Side-chain changes in a minibinder against a DUF2127 domain-containing protein

The target was a DUF2127 domain-containing protein from a Dehalococcoidia bacterium.

Target sequence: MSREALRILKAVFWAVFALDGLFSALFTYRWIRALLKLPGPEAYHLVVALFLIPPERVLRIGGTVQFLVGLINLARALGLARFPRPSARRPS

Starting minibinder sequence: MEEEAEKLAKELEKLFIKLAALIFKLIKGFKDGGGDDNPDSRAELEKEIPKLTKKIIKIAKKKLDVIDEIEAA

Predicted structure:
Amino acid sequence: MSREALRILKAVFWAVFALDGLFSALFTYRWIRALLKLPGPEAYHLVVALFLIPPERVLRIGGTVQFLVGLINLARALGLARFPRPSARRPS
Amino acid sequence: MEEEAEKLAKELEKLFIKLAALIFKLIKGFKDGGGDDNPDSRAELEKEIPKLTKKIIKIAKKKLDVIDEIEAA
């Protein structure tokens, strides 16, 4: 499997991870409600329901941390994908 | 209403702890082949886990309804 496909998958994963964190920090219970409406196995719904135990403040802080972690790792995945090779355009 | 939301959060915590205990008990029974547990005990666990799961989801939805009422006020 190509290294570029793996890098794209990593970037997609971290982008989704960061978006989940961002929406948790900004919308919190509206985001949880939306996630609970999605069809899925009961295990998925249990994980979503778990986020209703902590107080709102904890959820917002956790979402912010998750967003920052996701952004950092997304930047790393994208930075690796942007390796310009000085000779790539003009092979000698 | 905020007191009701907090009460529901504590209830969810209790239910998740109970669910974890049931799952652990089922896993232990599977590994040991139910040495000191009989087949009826395992069958009961396999019935209780889905019931508890549905209750957790029901309580979670109830907490979201309470939060909606708080935000509407």
């Amino acid at each position: 499997m190509s290294r570029e496909a793996l890098r794209i998958l990593k970037a997609v994963f971290w982008a989704v991870f960061a978006l989940d964190g961002l929406f948790s920090a900004l919308f919190t219970y509206r985001w949880i409600r939306a996630l609970l409406k999605l069809p899925g196995p009961e295990a998925y719904h249990l994980v979503v329901a778990l986020f209703l135990i902590p107080p709102e403040r904890v959820l917002r802080i956790g979402g912010t941390v998750q967003f920052l972690v996701g952004l950092i790792n997304l930047a790393r995945a994208l930075g690796l994908a942007r390796f310009p090779r000085p000779s790539a355009r003009r092979p000698s | 209403m905020e007191e009701e939301a907090e009460k529901l959060a504590k209830e969810l915590e209790k239910l998740f702890i109970k669910l974890a205990a049931l799952i652990f008990k089922l896993i232990k029974g599977f590994k040991d082949g139910g040495g000191d547990d009989n087949p009826d005990s395992r069958a009961e666990l396999e019935k209780e886990i889905p019931k508890l799961t549905k209750k957790i989801i029901k309580i979670a939805k109830k907490k979201l309804d309470v939060i909606d009422e708080i935000e509407a006020a």

Every structure and outcome described here is a computer prediction of the interface, and none was measured in a laboratory.

The first trial changed the starting binder, which served as the baseline, with F16->Y, A60->Q and D68->S. Together they were predicted to be highly deleterious. In the baseline, F16 on the binder's first helix lay against the target's L46, A49, L50 and I53. On the second helix, A60 met the target's A49 and D68 formed a salt bridge with its R33. The variant could not be placed reliably on the target. A hydroxyl in a hydrophobic patch, a long side chain in a small space and a lost charge pair were all plausible causes, but the trial could not separate them.

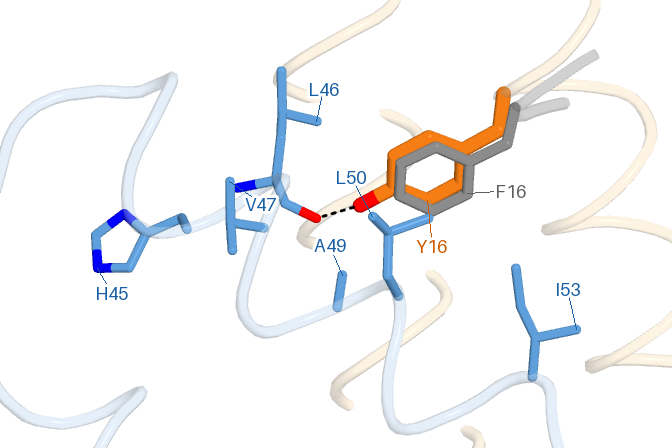
F16->Y is shown with the old side chain in gray, the new one in orange and the target's H45, L46, V47, A49, L50 and I53 in blue. The close-ups each come from a single predicted structure, whose polar contacts are dashed; only those that persist from model to model count as bonds in the text.

P50->S, in the binder's second helix, was predicted to be neutral. The proline had no consistent contact with the target, and the serine only grazed the target's E42. Replacing a proline can ease strain in a helix, but no benefit showed here, and the baseline kept P50.

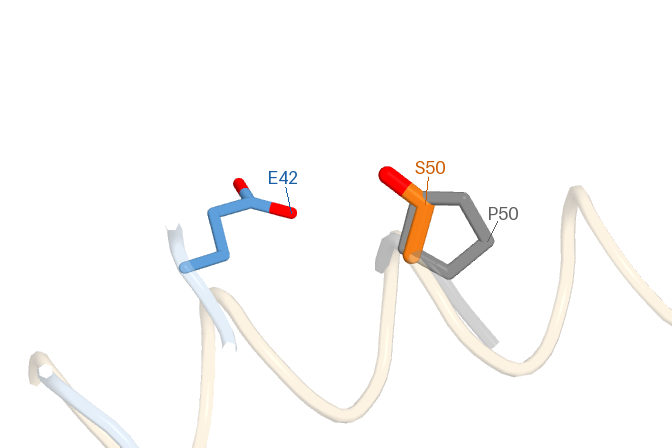
P50->S is shown near the target's E42.

Next came L12->Y in the first helix, which was expected to reduce affinity sharply. The binder's leucine had nestled against the target's L52 and I53, and with tyrosine there the model found no dependable binding arrangement. This aliphatic site probably could not accommodate a large, rigid ring with a polar tip. The change was discarded.

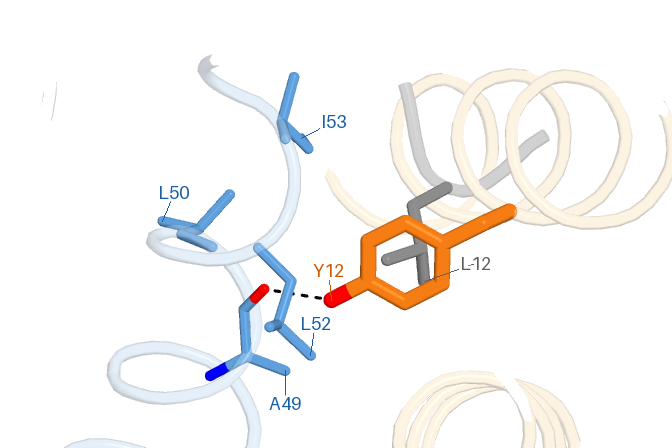
L12->Y is shown with the target's A49, L50, L52 and I53.

The combination of L12->A, K63->E and D68->H was predicted to be very harmful, and it left the binder's position uncertain. Alanine offered much less surface to the target's L52 and I53 than leucine had. The binder's K63 had rested on the target's L52 and hydrogen-bonded to its backbone, presumably to the carbonyl oxygen, to which a charged glutamate cannot donate. Histidine at 68 gave up the negative charge that had paired with the target's R33. Any of these might have done the damage, and none was kept.

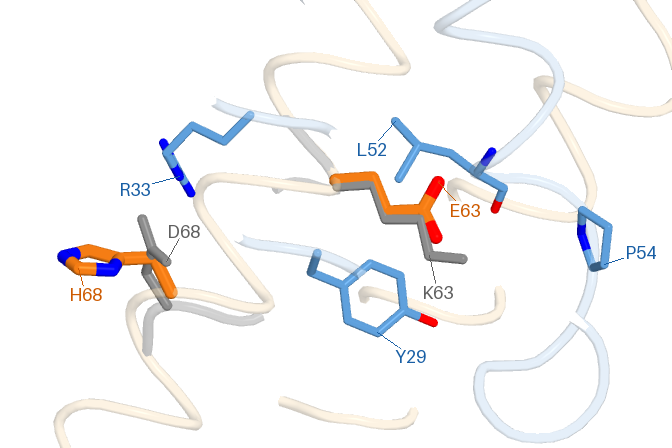
K63->E and D68->H are shown with the target's Y29, R33, L52 and P54.

With K61->R, in the second helix, the prediction was for a harmless substitution. Lysine and arginine both just brushed the target's L36. Exchanging one long, positively charged side chain for another apparently offered that leucine nothing new, so the baseline stayed as it was.

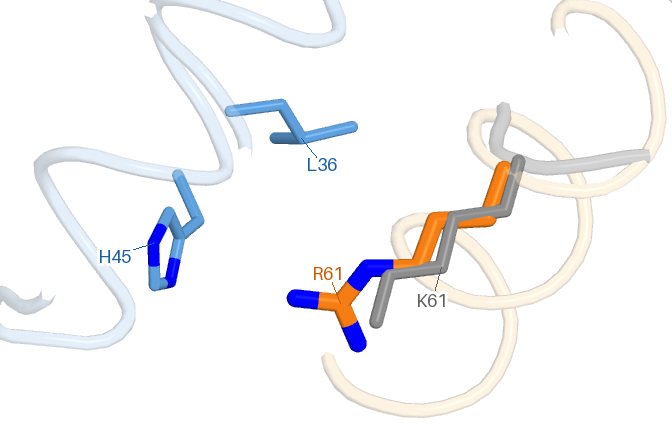
K61->R is shown beside the target's L36 and H45.

L19->I, in the first helix, was predicted to be neutral. The binder's leucine had leaned on the target's L46, whereas isoleucine, which branches closer to the backbone, hardly reached it. That suggested a contact that could loosen at little cost, perhaps because the binder's F16, T53 and I56 also covered the same target residue. L19 was retained.

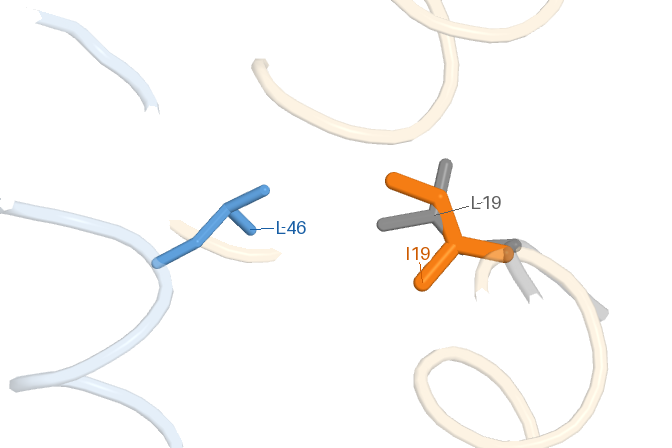
L19->I is shown next to the target's L46.

The change L12->V was expected to leave affinity about the same. Valine kept the contact with the target's I53 but lost the one with L52. Elsewhere, the binder's F16 lost its packing against the target's L46, A49 and I53, while the binder's I57 gained a contact with L46. These shifts did not readily explain the even outcome. Still, position 12 tolerated a smaller aliphatic residue far better than it had tolerated tyrosine. The baseline kept its leucine.

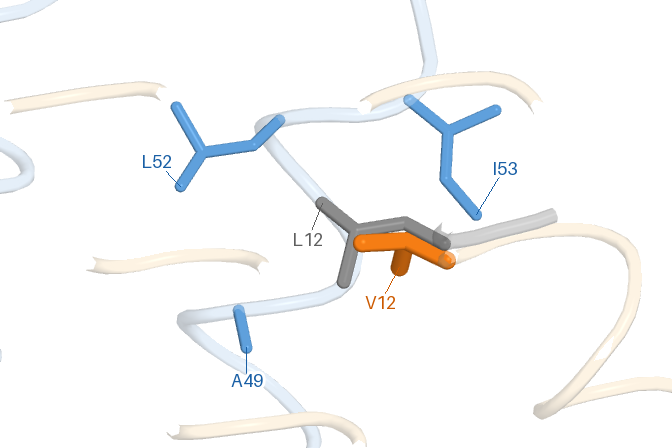
L12->V is shown with the target's A49, L52 and I53.

L64->Y, I67->L and D68->Y, made together near the end of the second helix, were predicted to be strongly deleterious. In the baseline, the binder's L64 sat among the target's Y29, R33 and L52, its I67 lay against Y29, and its D68 paired with R33. No trustworthy complex emerged for the variant. The added rings may have crowded this region, and the salt bridge could no longer form, but no single change could be blamed from this trial. All were dropped.

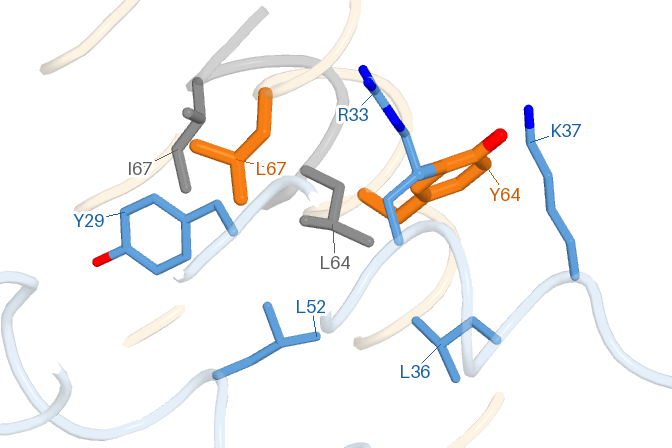
L64->Y and I67->L are shown with the target's Y29, R33, L36, K37 and L52.

A large loss of affinity was expected from L12->Y, L19->I and L64->V, and the set was rejected. The binder had no well-defined placement, so its new contacts could not be read. Tyrosine at 12 had already done comparable harm alone, while isoleucine at 19 had been tolerated. The result therefore said little about whether a short valine could stand in for L64 against the target's Y29, R33 and L52.

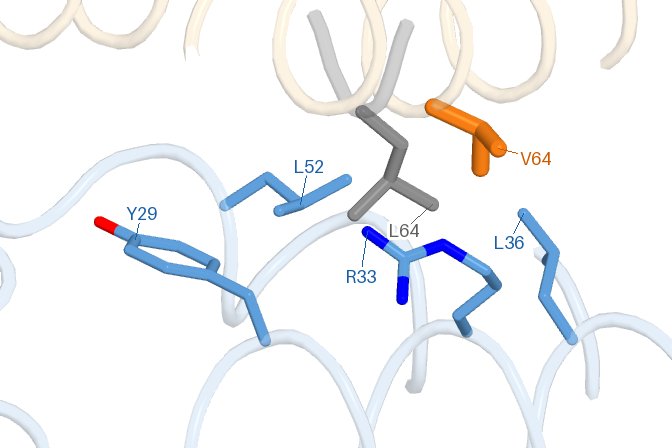
L64->V is shown with the target's Y29, R33, L36 and L52, with the variant laid onto the earlier design's pose.

K61->Y was predicted to be beneficial. Where lysine had only skimmed the target's L36, tyrosine packed against it and formed a hydrogen bond to its backbone, although the binder's A60 lost its contact with the target's A49. Tyrosine seemed to suit this spot because its ring could cover a hydrophobic side chain while its hydroxyl reached a polar main-chain group. Arginine, though also large and able to donate hydrogen bonds, had achieved neither. The Y61 design became the baseline.

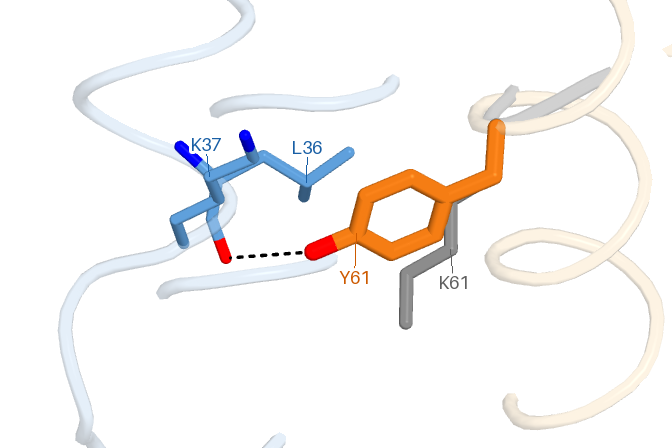
K61->Y is shown beside the target's L36 and K37.

On that baseline, I57->Q in the second helix was expected to reduce affinity. Isoleucine had sat firmly against the target's H45, but glutamine made only glancing contact with H45 and E42. The binder's K63 also stopped packing against the target's L52. A flexible polar side chain was probably a poor substitute for a compact hydrophobic one, even with polar target residues nearby. I57 stayed.

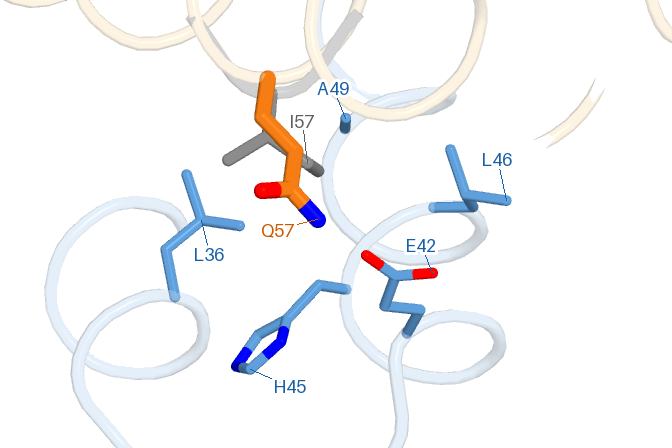
I57->Q is shown among the target's L36, E42, H45, L46 and A49.

The trial of L12->V, K54->I and L64->Y was predicted to be severely harmful, with no reliable fit to the target. Valine at 12 had been tolerated before, and the binder's K54 had no regular target contact. Its L64, however, packed against the target's Y29, R33 and L52, and in this baseline its backbone also hydrogen-bonded to R33. That made L64->Y the leading suspect, though the effect of K54->I was unknown. The baseline was unchanged.

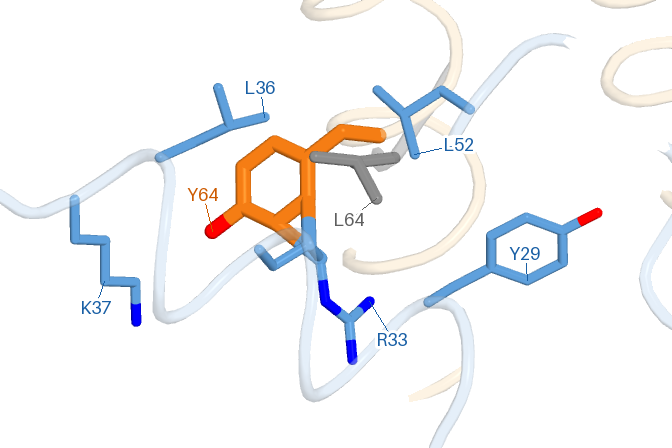
L64->Y is shown with the target's Y29, R33, L36, K37 and L52.

Taken together, D36->K, P50->S and T53->S were expected to enhance affinity. Binder position 36, in a loop, made no lasting target contact as either aspartate or lysine. S50 lightly touched the target's E42, and S53 kept the packing against E42 and L46 that threonine had provided. The binder's I57 also gained a contact with the target's L46. Smaller side chains may have let the second helix settle better, but P50->S alone had been neutral on the starting design, and no one change could take the credit. All three entered the baseline.

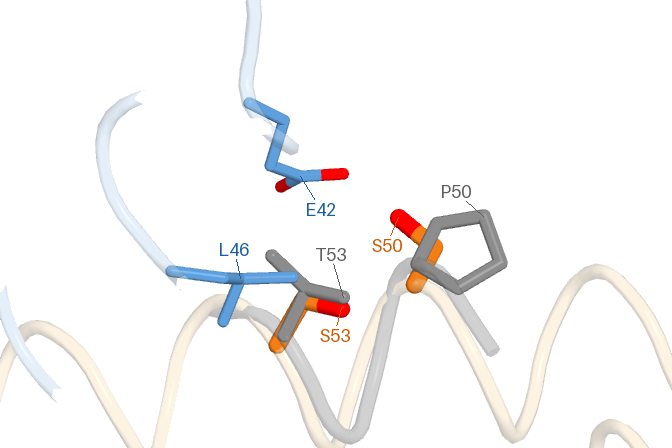
T53->S and P50->S are shown with the target's E42 and L46.

L64->Y by itself was predicted to be highly deleterious and was not kept. The leucine's snug seat among the target's Y29, R33 and L52 gave way to a complex the model could not resolve with confidence. Tyrosine was probably too bulky for that space, which could also account for the earlier combinations containing it. The residue that had helped at binder position 61 thus did harm about one helical turn away.

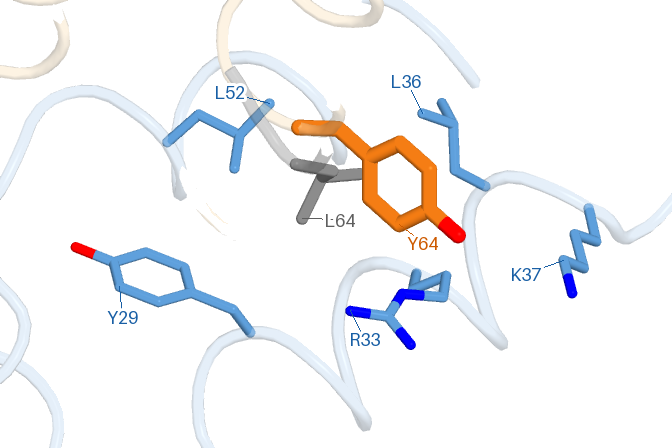
L64->Y is shown amid the target's Y29, R33, L36, K37 and L52.

For F16->M, K63->H and L64->Q, the expectation was a steep reduction in affinity, and no credible arrangement with the target was found. Methionine removed the ring that had spanned the target's L46, A49, L50 and I53. Histidine may have been too short to reproduce lysine's hydrogen bond to the backbone of the target's L52, and glutamine put a polar group where leucine had packed. Their separate costs remained unknown, and the set was discarded.

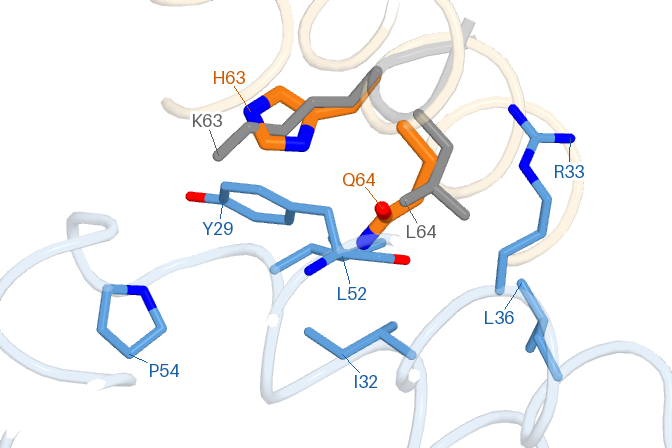
L64->Q and K63->H are shown with the target's Y29, I32, R33, L36, L52 and P54, with the variant laid onto the earlier design's pose.

A9->S, E13->V and I57->L were predicted to be harmful as a group. In the first helix, alanine at 9 had packed against the target's I53, while serine only grazed I53 and L52. Valine at 13 kept glutamate's contact with I53. Leucine at 57 held on to the target's H45 but lost L46, and the binder's L12 lost the target's L52. Thinner hydrophobic packing on both helices was a reasonable explanation, though it could not be pinned on one change. None was carried forward.

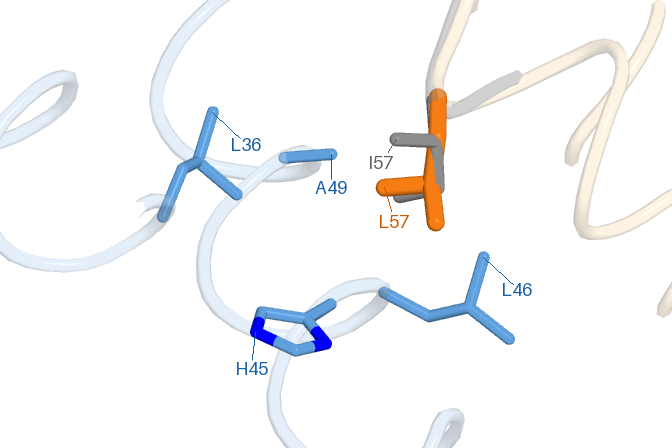
I57->L is shown with the target's L36, H45, L46 and A49.

A5->D, near the start of the first helix, was predicted to be helpful and joined the baseline. Neither residue made a stable contact with the target, so the contacts did not explain the gain. An aspartate near a helix's amino terminus can interact favorably with the helix dipole, and it might also have been drawn from a distance to this arginine-rich target, but both ideas were conjecture.

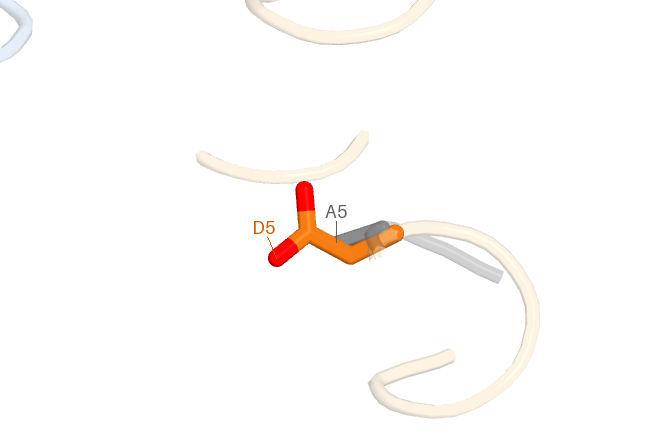
A5->D is shown on the binder, with no target residue close enough to be drawn.

That design was the best overall. It carried A5->D, D36->K, P50->S, T53->S and K61->Y, and was expected to have much greater affinity than the starting binder. Its interface was modelled with confidence and included a salt bridge from the binder's D65 to the target's R33, alongside the one from D68.

Final minibinder sequence: MEEEDEKLAKELEKLFIKLAALIFKLIKGFKDGGGKDNPDSRAELEKEISKLSKKIIKIAYKKLDVIDEIEAA

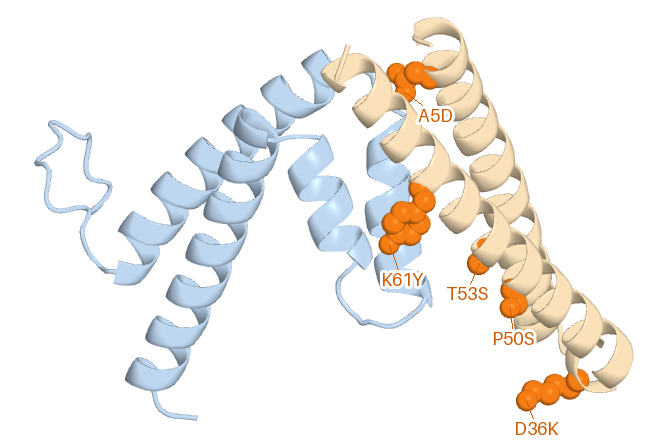
The whole final complex is shown with the target in pale blue, the binder in pale orange and the side chains that differ from the start as orange spheres.

For this target, the predictions favored a binder that covered the hydrophobic surface of L46, A49, L50, L52 and I53. On the binder's first helix, that meant keeping F16, with leucine or valine at 12 and leucine or isoleucine at 19. On the second, I56 and I57 met the target's L46, and I57 also met H45, with serine or threonine alongside at 53. Leucine at 64, between the target's Y29, R33 and L52, appeared central, and I67 added to the cover of Y29.

The favored design also paired polar groups with specific partners. Tyrosine at binder position 61 offered both packing and a backbone hydrogen bond to the target's L36, lysine at 63 did the same for the target's L52, and aspartates at 65 and 68 faced the target's R33. Away from the interface, aspartate at 5 was favored for reasons that remained unclear.

The clearest things to avoid, according to the predictions, were tyrosine at binder positions 12 and 64 and glutamine at 57. Every variant that replaced F16, K63 or D68 also fared very poorly, but those residues were only changed in combinations, so keeping them was a sensible precaution rather than a demonstrated requirement.